The binder covers a stretch of FanG, a protein from Escherichia coli, that is built mostly of strands and loops. The binder's own strand lies between two segments of the target, hydrogen-bonding to the backbone of each and pointing side chains into the largely hydrophobic groove between them, while its helices rest on the rims.

Target sequence: QGATKSVQVPIRTEVKIPTCQLEIDSSIDFSFVKIEDIISSRATSKEANLNFRCDAHVDNVRIMFVPGSNRTSSDKRVMHSGTTGLGYSLQWSRASSGYSDIGFNTQYQWSDSDAYQNLLSGKLRLKPVSFPGESLSKEGKVSSTINIEVTYD

Starting design, a minibinder of 91 residues: SRKANETIFVLFGPAGGSELLEQYDPNDVAQLRRELRRLQAEFRDFERQAEEVLEEVDSPRQRRQLERSFEEVRESYEEAIEAVEELIRRN

Predicted complex (target, then binder):
């Protein structure tokens, strides 16, 4: 049959696992928000920057926003703040789109918008709102948390 | 797959000072004194809670941002308290 000629090429690979960092503003501050504005859904939203930066390309970036309270409205659109009657709604803007409403505890794909820098850029917009089914209390906790969980391959 | 996690602190202060005053009769001194005591108690509770939050924060950057935010809330309480005290003095 045919002669086979093989060439041995030494394979020297240094496969580096990408190192990624989630960069966020530390806090969003809603001091001095009128109770009436919260109840009427007219409270001012506030923004926070949210970036996912890697030293090499990664695939299948997924993000989820998890309330520290572990409580949401039934439609997942409002997180409970830990204070009776007070919740927060969240919008998220990716570099390629405007703001869209976000469901808490819901996983979203985060597409690469800048492959040359391995950076996904975005902004969060948070708004205090009434938590469904509760009467808003004037007494409350100073802080709540939102945990941002990013998974990638 | 790999994970990257971070936390955003969402701060909510008590109701704004001057807007609460629009609900009070400036000539009802008894009401004004009751509300002054409530504001002072809330301010003390805010100060305690703020200290507790700052003790929990590991990141120097996050601590600095929270400190600035808490200072703004402190100023609001001080303004609200002063405004109520002024209304009481006018009677």
């Amino acid at each position: 049959q045919g002669a086979t000629k093989s060439v041995q090429v030494p394979i020297r690979t240094e496969v580096k696992i990408p190192t990624c960092q989630l960069e966020i503003d530390s806090s969003i501050d809603f001091s001095f928000v009128k109770i009436e504005d919260i109840i009427s859904s007219r409270a001012t939203s506030k923004e926070a920057n949210l970036n996912f930066r890697c030293d090499a390309h990664v695939d299948n970036v997924r993000i989820m926003f998890v309330p520290g309270s572990n409580r949401t409205s039934s439609d997942k659109r409002v997180m409970h703040s830990g204070t009776t009657g007070l919740g927060y709604s969240l919008q998220w803007s990716r570099a390629s789109s405007g703001y869209s409403d976000i469901g808490f505890n819901t996983q979203y794909q985060w597409s690469d918008s800048d492959a040359y820098q391995n950076l996904l850029s975005g902004k969060l917009r948070l708004k205090p709102v009434s938590f469904p089914g509760e009467s808003l209390s004037k007494e409350g906790k100073v802080s709540s948390t939102i945990n941002i969980e990013v998974t990638y391959d | 797959s790999r994970k990257a996690n971070e936390t955003i602190f969402v701060l909510f202060g008590p109701a704004g000072g001057s807007e609460l005053l629009e609900q009070y009769d400036p000539n009802d001194v008894a009401q004004l004194r009751r509300e002054l005591r409530r504001l002072q108690a809330e301010f003390r509770d805010f100060e305690r809670q703020a200290e507790e939050v700052l003790e929990e924060v590991d990141s120097p950057r996050q601590r600095r941002q929270l400190e600035r935010s808490f200072e703004e809330v402190r100023e609001s309480y001080e303004e609200a308290i002063e405004a109520v005290e002024e209304l009481i003095r006018r009677n």

Every structure and binding change described here comes from a computational model, and none is measured. Each round modifies the best design so far and is compared with it.

Round 1. What does F9M do? In the binder's strand, F9 lies against target T145 and forms backbone hydrogen bonds with target S26 and I28.

Prediction: The substitution is tolerated, with no gain, and is not kept. The model cannot place this variant reliably, so its contacts are unknown, but an aromatic ring seems dispensable here.

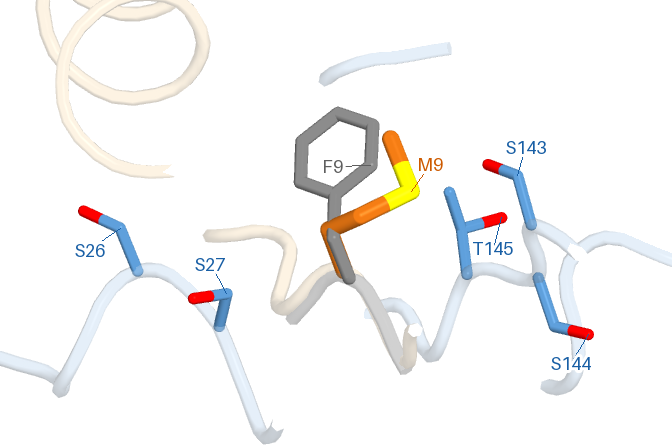
F9M near target S26, S27 and T145, with the old side chain gray, the new one orange and target residues blue. These views use one predicted model apiece and draw its polar contacts as dashes; some don't hold up in repeat predictions, and the text doesn't count them.

Round 2. What happens with E6Q and F9S together? Binder E6, also in the strand, touches target L22 and I24, while binder F9 touches target T145.

Prediction: The variant is expected to bind more weakly and is set aside. Its pose is uncertain. Serine favors strands less than phenylalanine or methionine, but either substitution could be responsible.

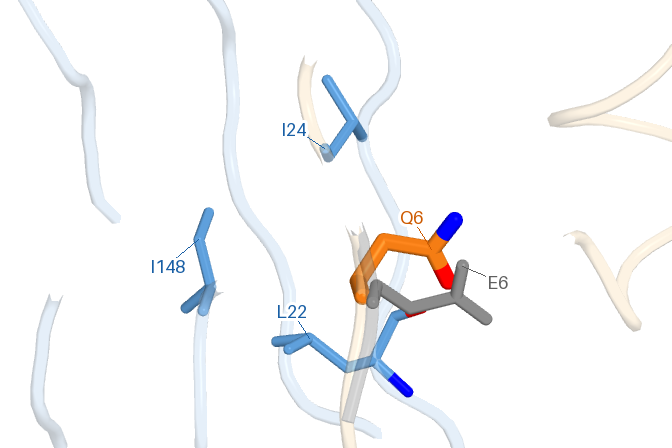
E6Q with target L22, I24 and I148.

Round 3. How does E72N fare? E72, in the binder's third helix, sits close to target D29, which is also negatively charged.

Prediction: The change is computed to be favorable and is carried forward. N72 only grazes target D29, so the benefit probably comes from removing repulsion.

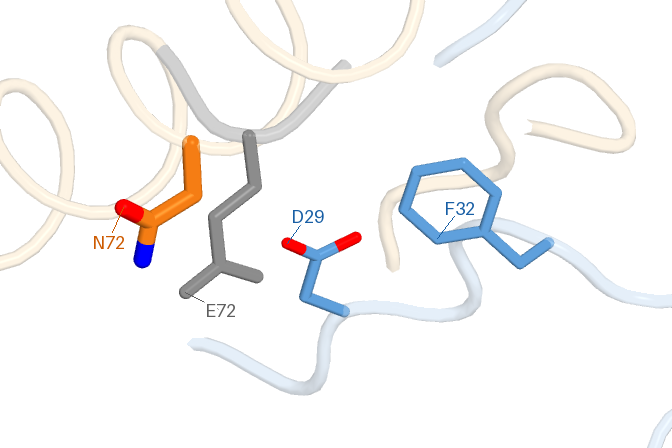
E72N with target D29 and F32.

Round 4. What about F9V with F12I? Binder F9 touches target T145, and F12, at the strand's end, rests on target I38 and L86.

Prediction: The pair is probably unfavorable and is not kept. Both positions retain their backbone bonds. V9 loses target T145, while I12 meets target F30, V33, L86, P128 and V142. These branched side chains may fit less well, though the contacts give no clear cause.

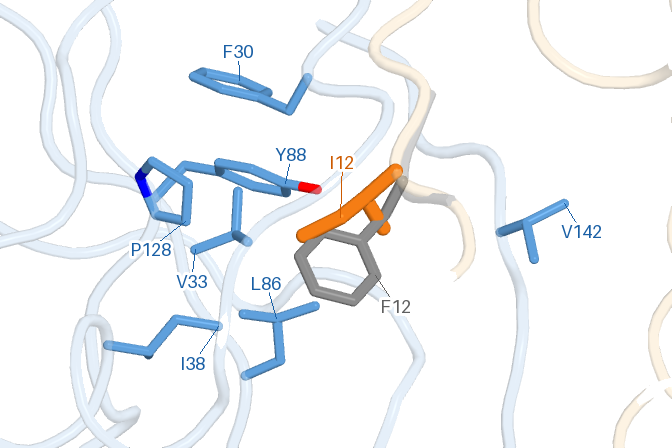
F12I with target F30, V33, I38, L86 and P128.

Round 5. What does F12W do alone, replacing the ring that touches target I38 and L86?

Prediction: By the model, this design is less likely to bind, so F12 stays. W12 contacts target F30, T83, L86 and K138 but not I38, and binder I8 trades target I24 and I148 for I146. The pocket may suit phenylalanine's shape, with the larger ring shifting the strand.

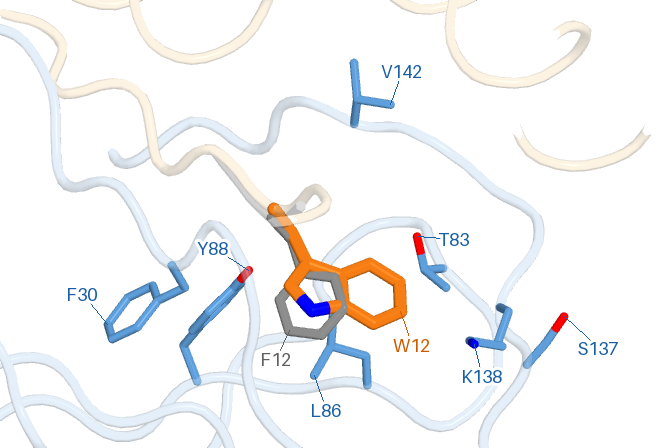
F12W with target F30, T83, L86 and K138.

Round 6. What follows from V10A? V10 points from the binder's strand into the groove, touching target F30, Y88, L126, S144 and I146.

Prediction: Computed binding is about the same, and V10 stays. A10 keeps only its contact with target Y88 and its backbone bond to target S144. New contacts from binder F12 to target P128 and K141 may help offset the loss.

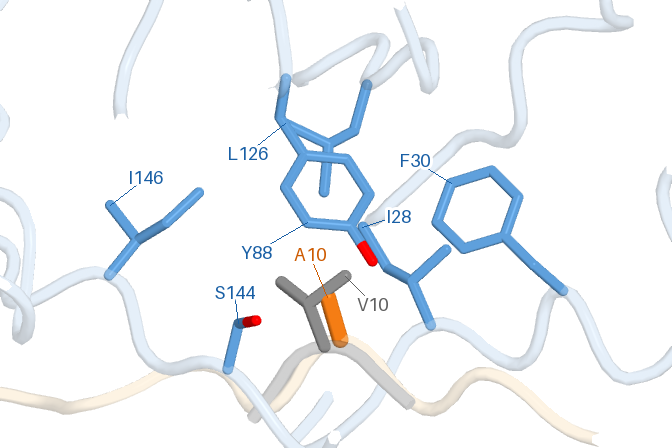
V10A with target F30, Y88, L126 and I146.

Round 7. How do E6F and F9Y fare together? The original strand residues touch target L22 and I24, and target T145, respectively.

Prediction: The pair is computed to be highly unfavorable and is dropped. No dependable pose is available to explain why. Both variants that replace E6 fare worse, hinting that it matters, but both also change F9.

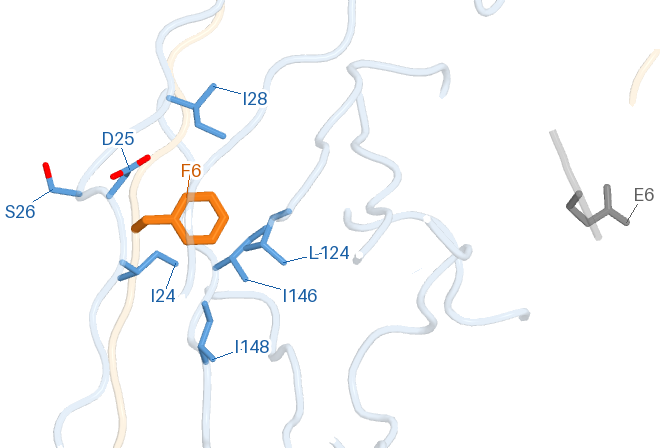
E6F near target I24, I28 and I148, with the old binder laid onto the new pose.

Round 8. What do A4F and F12Y do? In the binder's strand, A4 makes only a backbone bond with target V150, while F12 touches target I38 and L86.

Prediction: Weaker binding is expected, and neither is kept. F4 reaches target C20, F52 and Y152. Y12 touches target F30, I38 and L86 and hydrogen-bonds to the backbone of target V33. The added contacts do not explain the result; burying a hydroxyl or accommodating the new ring might carry a cost.

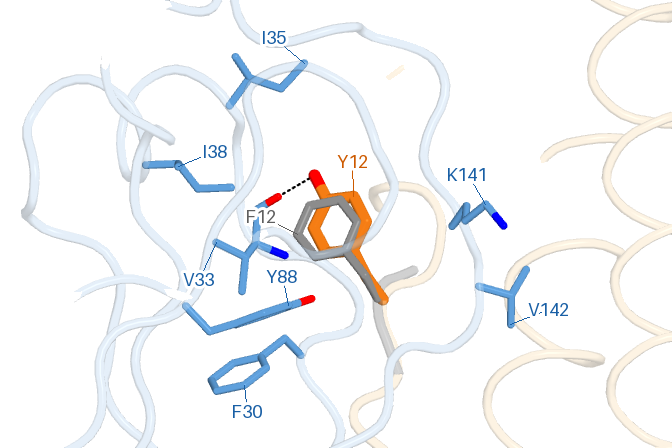
F12Y with target F30, V33 and I38.

Round 9. What about R2N? At the start of the binder's strand, R2 touches target P18 and Y152 and hydrogen-bonds to the backbones of target Y152 and D153.

Prediction: The design is about as likely to bind, by the model, so R2 stays. N2 retains only the interactions with target Y152, suggesting that arginine's reach adds little.

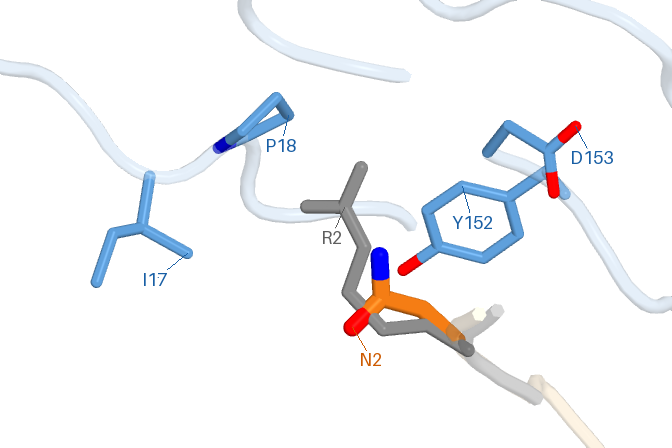
R2N with target P18, Y152 and D153.

Round 10. What happens with S76M? S76, in the binder's third helix, lies against target F32.

Prediction: Methionine is tolerated but brings no advantage and is not kept. It touches target S31 as well as F32, while binder N5 and L11 lose contacts with target E149 and S143, respectively. Gains and losses may cancel.

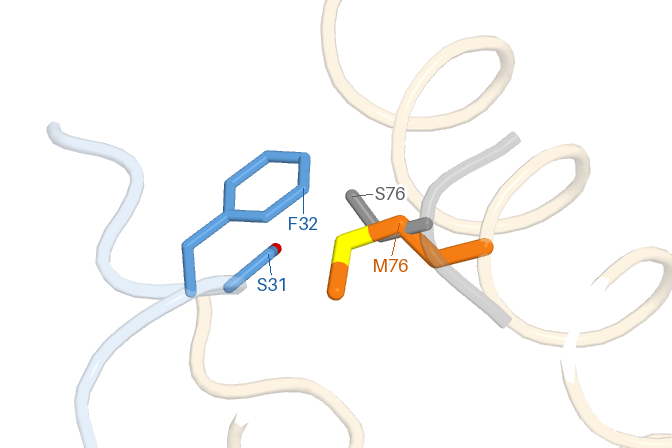
S76M with target S31 and F32.

Round 11. How do A15I and Q49E fare? A15, in the loop after the binder's strand, brushes target F32 and V33. Q49, in its second helix, touches target K141 and V142 and hydrogen-bonds to the latter's backbone.

Prediction: The design is expected to bind much more tightly, and both substitutions are carried forward. I15 nestles against target I35, L136 and K138, E49 hydrogen-bonds to target S143, and binder F12 gains target Y88 and P128. Hydrophobic burial and the new hydrogen bond could each help, and their effects cannot be separated.

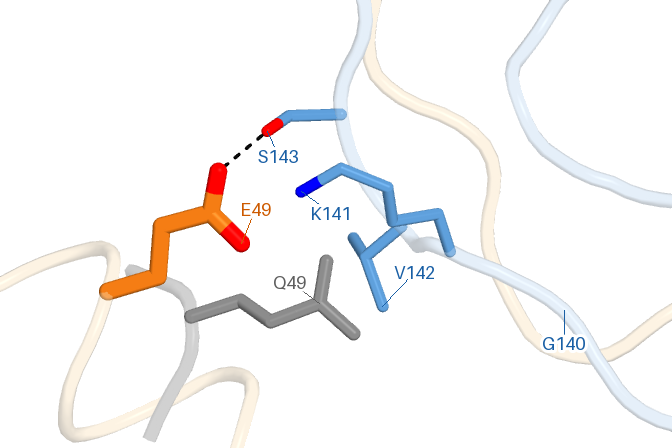
Q49E with target K141, V142 and S143.

Round 12. What does R2Y do? In the best design so far, R2 touches target Y152 and pairs with its backbone.

Prediction: Modelled binding hardly changes, and the substitution is not kept. Y2 preserves both interactions and adds target I17. As with asparagine, backbone pairing seems to matter more than side chain identity.

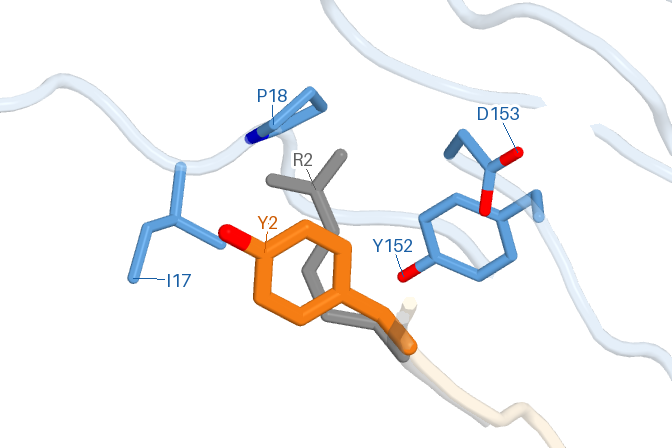
R2Y with target I17 and Y152.

Round 13. What follows from G17A? G17, in the binder's first helix, has no consistent contact with the target.

Prediction: The change is computed to be strongly favorable and is carried forward. A17 rests on target F32, as binder A80 now does, and binder E19 touches target I35 and hydrogen-bonds to its backbone. The added methyl group probably covers part of the aromatic ring while steadying the helix, which alanine favors more than glycine does.

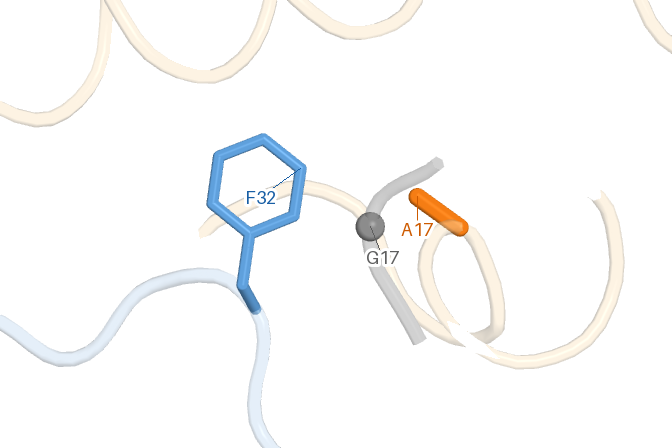
G17A with target F32.

Round 14. What about G16F with Q65Y? G16, in the binder's loop, grazes target I35. Q65, in its third helix, hydrogen-bonds to target S26 and S27.

Prediction: By the model, this variant is far less likely to bind, and it is dropped. F16 touches target I35, L136, S137 and K138, while binder I15 loses target I35 and K138. Y65 lies against target D25 and S26 without the former hydrogen bonds. Displacing I15, losing those bonds or giving up glycine's flexibility could each contribute.

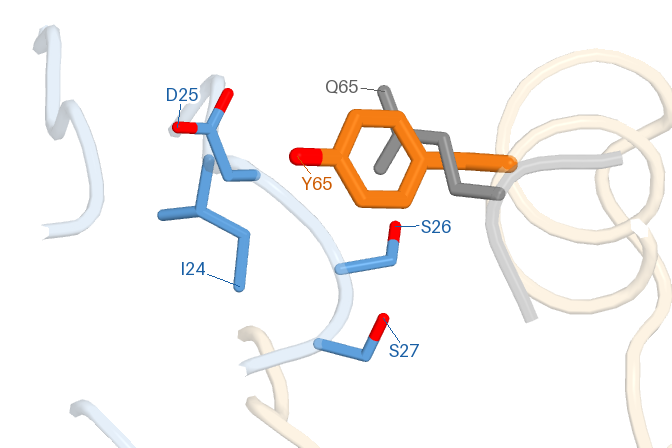
Q65Y with target D25, S26 and S27.

Round 15. What do T7V and V10L do? In the binder's strand, T7 touches target T145 and hydrogen-bonds to target N147, while V10 contacts target F30, Y88, L126 and I146.

Prediction: The pair is tolerated, without improvement, and is not kept. V7 retains target T145 but lacks the hydroxyl for the hydrogen bond. L10 exchanges target F30 for I28 and S144. Taken with V10A, this suggests that the groove accepts several nonpolar sizes here.

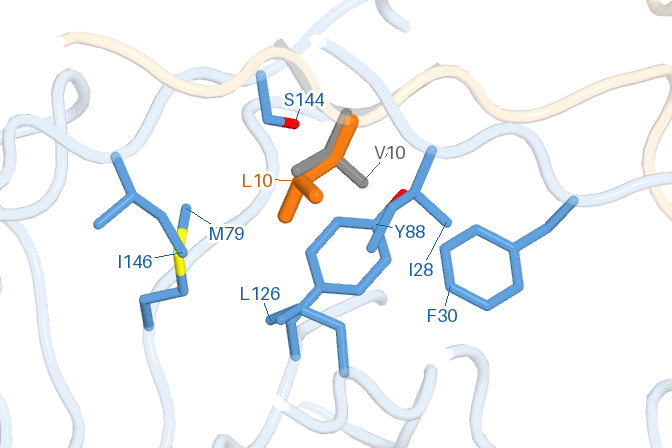
V10L with target I28, F30, Y88 and L126.

Round 16. How does F46I fare? F46, in the binder's second helix, leans on target V142.

Prediction: The effect is computed to be neutral, and F46 stays. I46 still touches target V142, so either hydrophobic side chain appears sufficient.

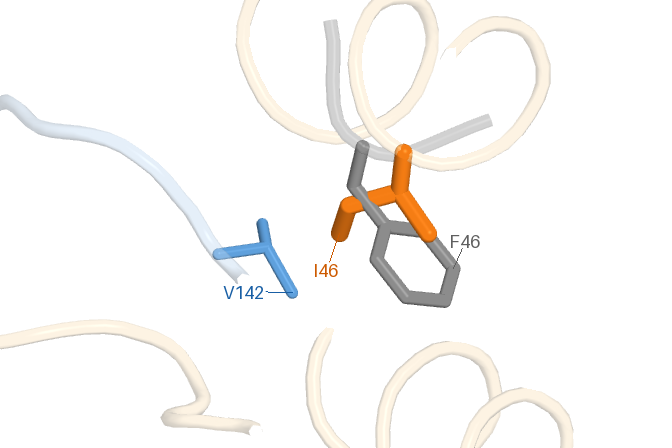
F46I with target V142.

The best design overall is that of round 13, which carries A15I, G17A, Q49E and E72N. It is predicted to bind much more tightly than the starting design, and its interface is modelled with confidence.

Final sequence: SRKANETIFVLFGPIGASELLEQYDPNDVAQLRRELRRLQAEFRDFEREAEEVLEEVDSPRQRRQLERSFENVRESYEEAIEAVEELIRRN

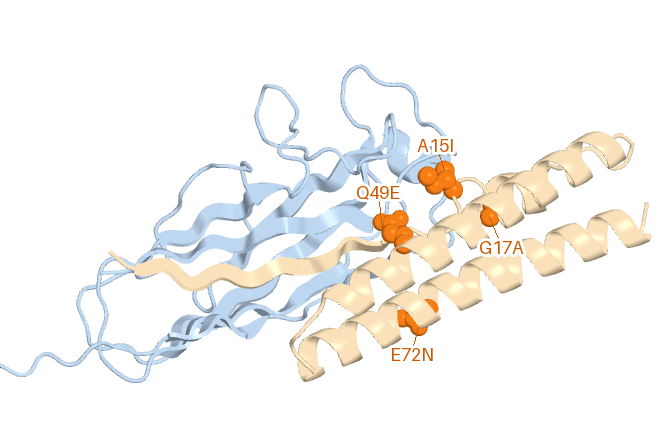
The final complex, with the target pale blue, the binder pale orange and side chains that differ from the start as orange spheres.

Against FanG, the predictions favor a binder strand that pairs with the target backbone on both sides and sets hydrophobic I8, V10 and F12 into the groove. Phenylalanine is the best supported choice at binder position 12. Position 10 accepts smaller or larger nonpolar residues, position 46 takes phenylalanine or isoleucine, and position 2 is permissive.

On the rims, they favor alanine at binder position 17 against target F32, and neutral asparagine at 72 beside target D29. They also favor, as a pair, hydrophobic isoleucine at 15 against target I35 and K138 and hydrogen-bonding glutamate at 49 beside target S143.

They argue against a negative charge facing target D29 and against tryptophan at binder position 12. With less certainty about which substitution is responsible, they also disfavor replacing binder E6 and F9 together, combining A4F with F12Y, and putting aromatic rings in place of both G16 and the hydrogen-bonding Q65.